# Side-chain replacements in a minibinder against an ABC transporter ATP-binding protein

The target is the ATP-binding protein of an ABC transporter from Bacilli, or possibly one domain of it.

Target sequence: MDIPLFPEQPGQVSNGARWHARLAILLSAPLNWLPPSMIEKILSRLTRSYPSASKEQVQVIRDAVCTVSKRCRSQEGCLRRSLAVVVATWLKRRSVSWCTGYALEPFRAHAWVELNGVPVGEPDEISLYSKVISVPNFGEEIAEKYGE

Starting minibinder: MSLRDLSPEQLRELRRRAEEQGEAGSPFARRLVEDADDLDPEELFRAWFIIKQSAALAALDGLDEEEVAEALEDFLDEFDDEELYDLFEAMMNN

Predicted starting complex, target first:
Amino acid sequence: MDIPLFPEQPGQVSNGARWHARLAILLSAPLNWLPPSMIEKILSRLTRSYPSASKEQVQVIRDAVCTVSKRCRSQEGCLRRSLAVVVATWLKRRSVSWCTGYALEPFRAHAWVELNGVPVGEPDEISLYSKVISVPNFGEEIAEKYGE
Amino acid sequence: MSLRDLSPEQLRELRRRAEEQGEAGSPFARRLVEDADDLDPEELFRAWFIIKQSAALAALDGLDEEEVAEALEDFLDEFDDEELYDLFEAMMNN
């Protein structure tokens, strides 16, 4: 008997949230082929368009993305996952910050999302990463402009 | 670079892909390419993008094609000319 991977766990992720996540994955998929500087430029527009999402919203979105996409829930899929979460949040007329970074010994690259400087859905190991790119969302952008 | 700067070869290939996928698609997709020869390069790319992404989403059942197309248009509206060109190149070569 084959054990179903995800959509077989009713009550954890609604059908509406799954559809929304699939749309976001499809919208964000082409971004995976762009150089990081172009991704940063595009995401800067998305993350400034709408006010911050709540942590609960981003967690639901992240869970939905990981439910519908085996690639996005894998360790190798962190870029795909993070891009899908940013776009999914934007589709809900909200924003979340996007980050990339690395850890050493061994070298590991990672991409993730944050709210108020706090990673969402990442293990404590995320503290070992040094940020390379940080795309602030609406609230963080305003604070930087006005010197907070 | 912008989509206005496509070579004749690039434009011909984009039109071929858009027409092929549109004609094989839903009635909605067919309408998008009905007069493809009259579309300027950006209009043609936007039509192709919508058809390509909508076809992938239609396989997931229960999708409202107009709602999906509106979301795709809103997404592409966030791109400037250079970003649209880079997206085009990425999609044509992958």

Nothing here is measured: every structure and every effect on binding is a prediction.

## 1. E78D

Binder E78, in helix 4, rests against target L46 and W90, and its backbone hydrogen-bonds to target R45. Predicted effect on affinity, E78D: detrimental.

The mutant cannot be placed reliably on the target, so its contacts are unknown. Aspartate keeps the charge but is a methylene shorter, which suggests that reach toward L46 and W90 matters. The starting design remains the template, the best design so far and the base for the next mutant.

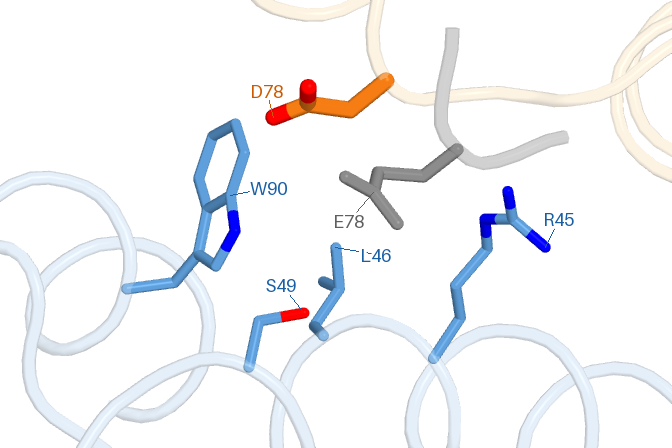
E78D beside target R45, L46, S49 and W90, with the old side chain gray, the new one orange and target residues blue. Throughout, dashed lines are the polar contacts of just the one model drawn; the discussion ignores those that don't recur across predictions.

## 2. F75W and E82H

Binder F75, in helix 4, sits in a hydrophobic patch formed by target L27, L31, V87 and W90. Binder E82, in helix 5, forms a salt bridge with target K41. Introducing F75W and E82H decreases the binder's predicted affinity.

No trustworthy pose emerges. The indole may be too large for the patch, or histidine may forfeit the salt bridge, but the two effects cannot be separated. Neither replacement is kept.

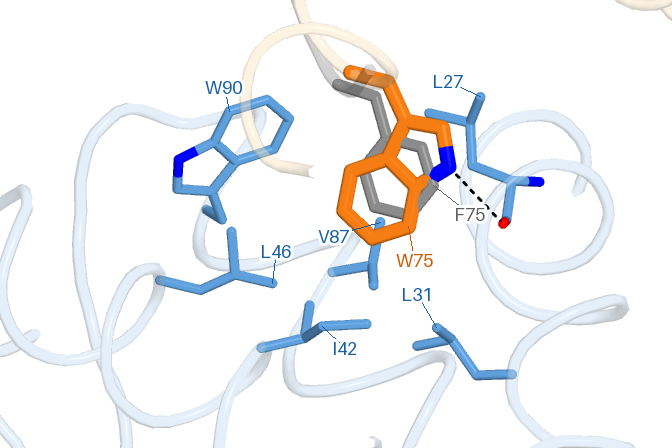
F75W among target L27, L31, I42, L46, V87 and W90.

## 3. L57M

Binder L57, in helix 3, lies against target L23 and L26. The L57M variant is predicted to bind less tightly than the template.

Its placement is uncertain, so contacts offer no explanation. Methionine is also hydrophobic, but its flexible, unbranched chain may cost more to hold in place. L57 stays.

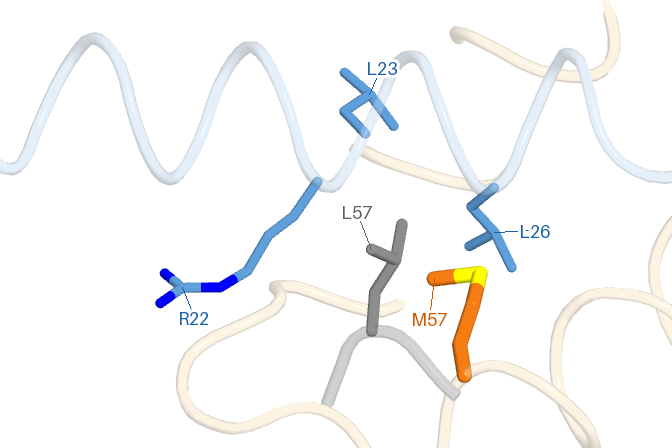
L57M with target R22, L23 and L26.

## 4. E83Q

Binder E83, in helix 5, contacts target M38 and I42 and forms a salt bridge with target R45. Computed binding after E83Q is much weaker.

The model gives no dependable complex. Glutamine has nearly the shape of glutamate but no charge, so the likely cause is loss of the ion pair with R45. E83 stays.

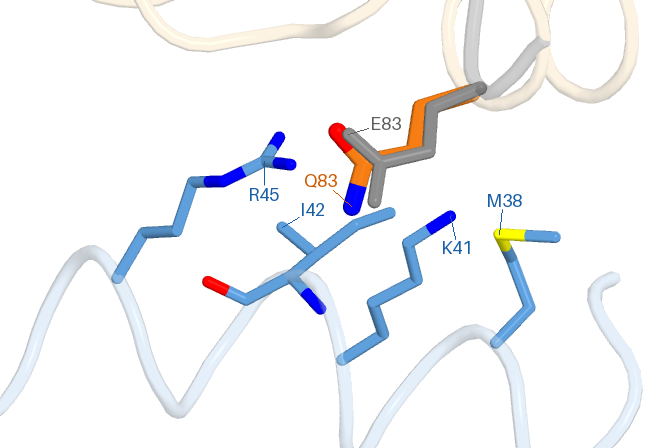
E83Q, superimposed on the template's pose, with target M38, K41, I42 and R45.

## 5. D86E

Binder D86, in helix 5, touches target M38. The predicted effect of D86E on binding is positive.

E86 keeps the M38 contact and also reaches target loop residues L34 and P35. With the charge unchanged, the gain plausibly comes from the extra methylene, which offers more nonpolar surface to these hydrophobic neighbors. This mutant becomes the template.

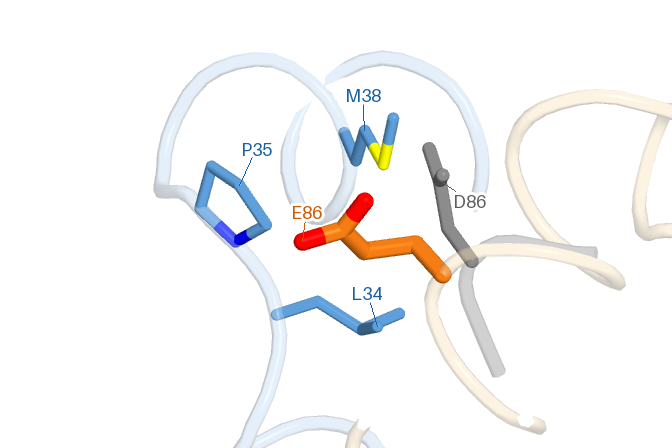
D86E with target L34, P35 and M38.

## 6. F49P

Binder F49, in helix 3, sets its ring against target P30. In the calculations, F49P appears to compromise binding severely.

The bound arrangement is unresolved. Proline removes the aromatic ring and lacks the backbone NH that a helix uses for hydrogen bonding, so it may both lose the contact and distort helix 3. The template keeps F49.

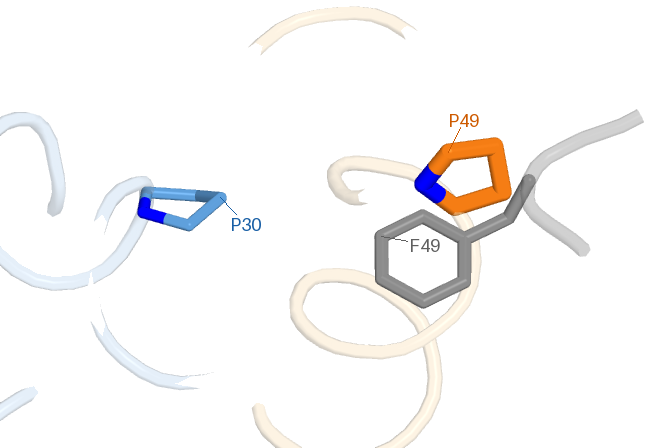
F49P next to target P30.

## 7. D61E

Binder D61, in the loop after helix 3, only grazes target W19. Effect on affinity, D61E: none expected.

E61 is just as marginal a neighbor of W19. At this edge of the interface, a longer acid apparently finds nothing more to engage. The replacement is not carried forward.

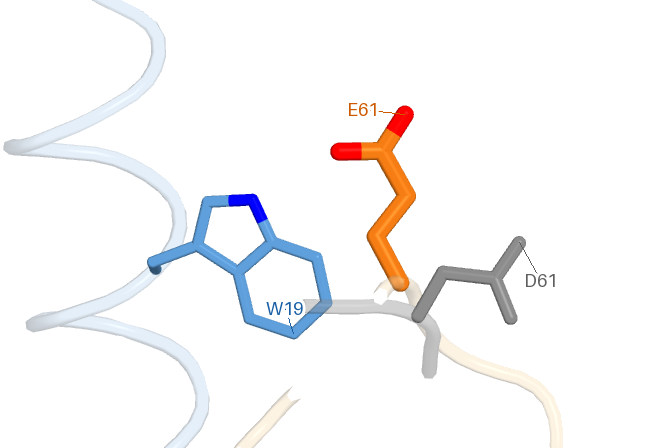
D61E next to target W19.

## 8. L60F and E83V

In the template, binder L60 in helix 3 contacts target W19 and R22, while binder E83 lies on target M38 and I42 and pairs with R45. Introducing L60F and E83V lowers the computed affinity.

F60 only brushes W19 and R22. V83 touches target K41 and I42, giving up M38 and the R45 salt bridge. Elsewhere, binder E82 gains a salt bridge with K41, and binder F79 loses target L31. Loss of the charge at 83 would agree with E83Q, although looser packing at 60 may contribute. Both replacements are dropped.

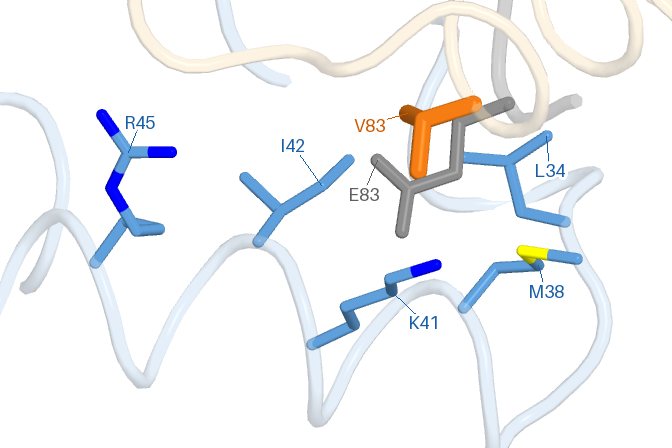
E83V with target L34, M38, K41, I42 and R45.

## 9. A56E

Binder A56, in helix 3, scarcely reaches target L26 in the template. The A56E variant is predicted to bind more tightly than the template.

E56 now rests on L26. Its methylenes probably cover part of the leucine that alanine leaves exposed, while the carboxylate can stay in water. The new template carries A56E and D86E.

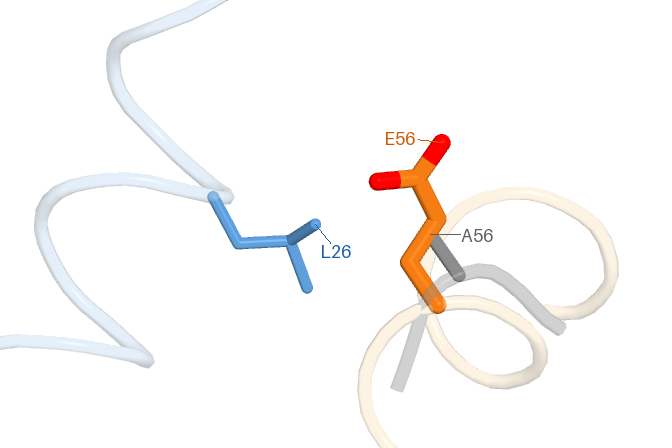
A56E next to target L26.

## 10. L72A and E86I

Binder L72, in helix 4, contacts target L27, and binder E86 contacts target M38 in the current model. Predicted binding after L72A and E86I is stronger.

A72 hardly meets L27, and I86 stays on M38. Binder F49 gains contact with target L27, binder D74 with target W90, and binder M91 with target P30. Binder Q53 loses its hydrogen bond to the target L26 backbone, and binder E82 leaves M38.

Isoleucine may suit the methionine better than an acid does, and the small alanine may make room for F49. Neither replacement is tested alone, so the credit belongs to the pair. Both enter the template.

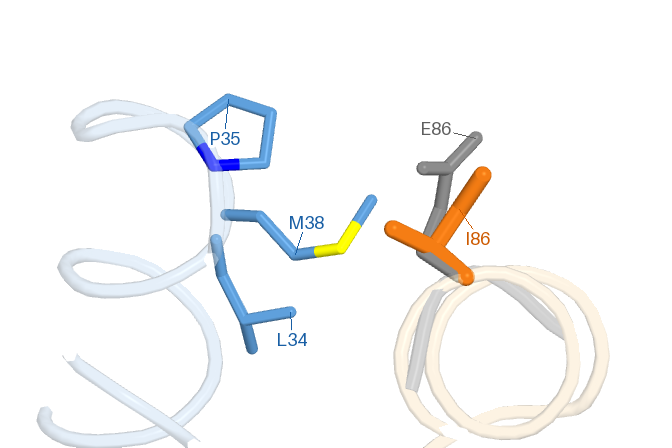
E86I with target L34, P35 and M38.

## 11. F79L

Binder F79, in the loop between helices 4 and 5, spans target L31 and I42. The modelled effect of F79L on binding is negative.

L79 holds I42 but loses L31, and binder F75 loses target V87. New contacts from binder E78 to target W90 and from binder L87 to target L34 apparently do not compensate. Leucine seems too small to cover the same surface as the ring. F79 stays.

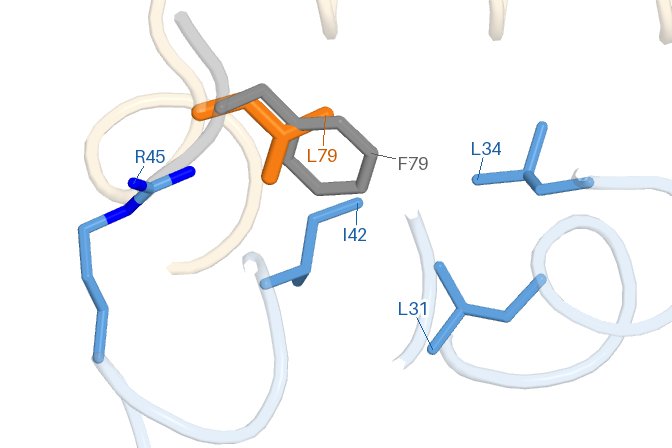
F79L with target L31, L34, I42 and R45.

## 12. L57Y and F79L

Binder L57 now touches target R22, L23 and L26, and binder F79 bridges target L31 and I42. By prediction, L57Y with F79L appears to compromise binding.

Y57 keeps L26 but trades R22 and L23 for target W19, and L79 again holds only I42. Binder V68 loses target L23, and binder F75 loses target L27 and V87. Binder L63 and E78 pick up target W19 and W90, respectively, and binder D80 gains a salt bridge with target K41.

F79L is unfavorable by itself, so the tyrosine's share is unclear. The template is unchanged.

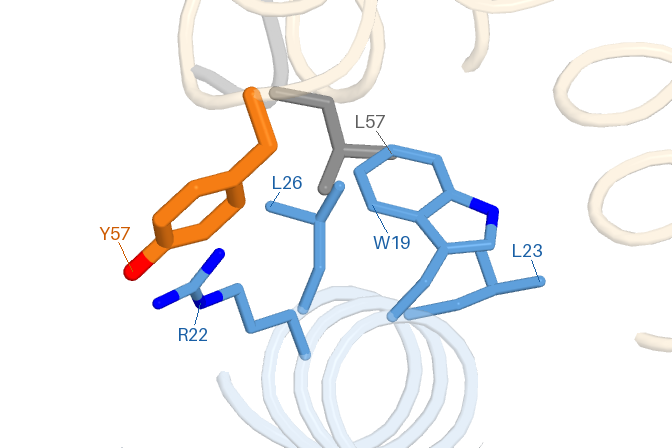
L57Y with target W19, R22, L23 and L26.

## 13. F75I

Binder F75 still occupies the patch of target L27, L31, V87 and W90. Expected effect on affinity, F75I: detrimental.

I75 retains these partners except L31. Binder F49 shifts from target L27 to P30, binder M91 leaves P30, binder L57 loses target R22, and binder L63 gains target W19. Hydrophobicity alone seems insufficient here, and the patch probably favors the size and flat shape of a phenyl ring. F75 is retained.

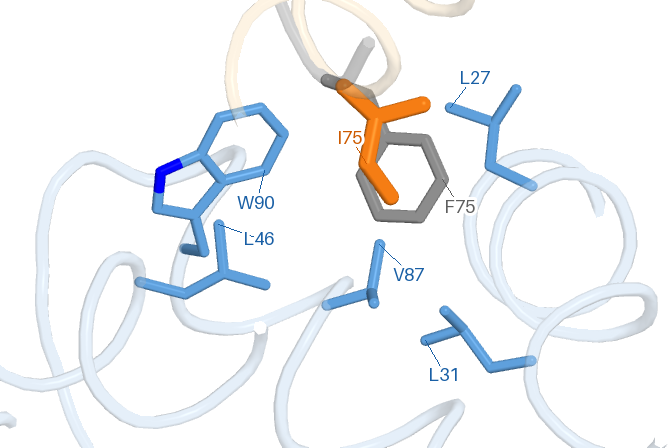
F75I among target L27, L31, L46, V87 and W90.

## 14. L39P and L57F

Binder L39 lies in a loop with no lasting target contact, while binder L57 meets target R22, L23 and L26. Introducing L39P and L57F leaves the predicted affinity about unchanged.

P39 likewise has no stable partner. F57 keeps L26 but moves from R22 and L23 to target I25 and A29. Binder Q53 regains its hydrogen bond to the L26 backbone and touches target P30, while binder E56 loses L26. Target W19 gains binder L63 and loses binder E67.

The gains and losses may roughly cancel, although a contribution from P39 cannot be excluded. Neither replacement is adopted.

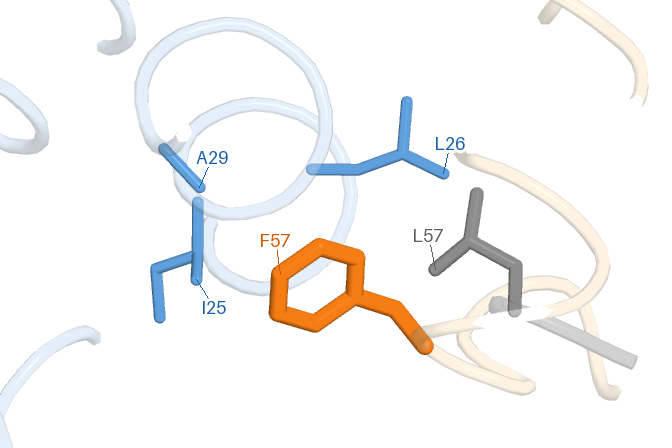
L57F, with the template overlaid on the mutant's pose, beside target I25, L26 and A29.

## 15. F75K

The ring of binder F75 lies against target L27, L31, V87 and W90. The F75K variant is predicted to bind far less tightly than the template.

No reliable bound structure results. Lysine removes the ring and would bring a charge into a nonpolar patch, probably at a high cost in lost hydration. The template keeps F75.

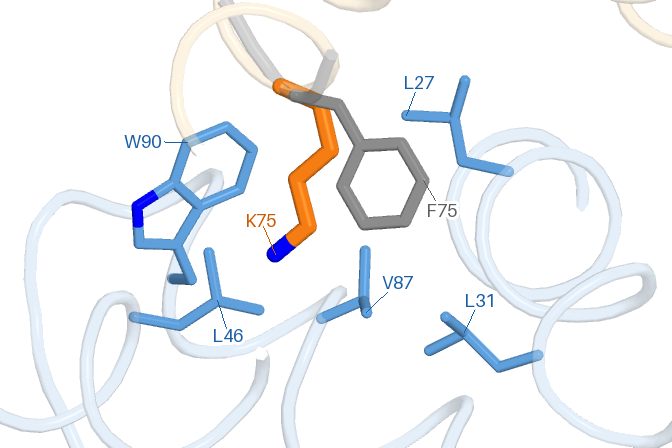
F75K, superimposed on the template's pose, among target L27, L31, L46, V87 and W90.

## The best design and what the target favors

Mutant 10 is the best overall, differing from the start by A56E, L72A and D86I. Its predicted binding is far better than that of the starting design, and its interface is modelled with confidence.

Final sequence: MSLRDLSPEQLRELRRRAEEQGEAGSPFARRLVEDADDLDPEELFRAWFIIKQSAELAALDGLDEEEVAEAAEDFLDEFDDEELYILFEAMMNN

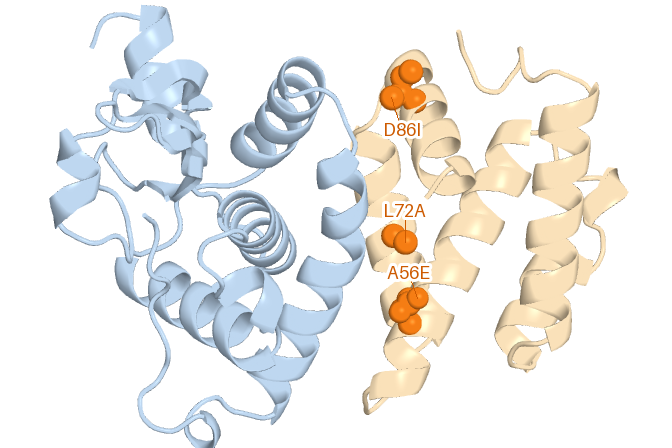
The whole final complex, with the target pale blue, the binder pale orange and the side chains that differ from the start as orange spheres.

The predictions favor a hydrophobic center built on phenylalanine: binder F75 against target L27, L31, V87 and W90, and binder F79 across target L31 and I42. Beside it, they favor acids around target R45. Binder D80 and E83 form salt bridges with this arginine, and binder E78 hydrogen-bonds to it through the backbone while reaching target L46.

Along binder helix 3, the preferred arrangement has F49 on target L27, a side chain at 56 long enough to meet target L26, and leucines at 57 and 60 over the target's R22, L23 and L26 surface. Phenylalanine at 57 appears tolerated, at least alongside L39P. At binder position 86, more nonpolar surface toward target M38 seems helpful, though isoleucine is supported only together with alanine at 72.

The predictions argue against neutralizing binder E83, putting lysine at 75 or placing proline at 49, which bring the largest losses. They also disfavor smaller aliphatic residues at 75 and 79, a shorter acid at 78 and methionine at 57.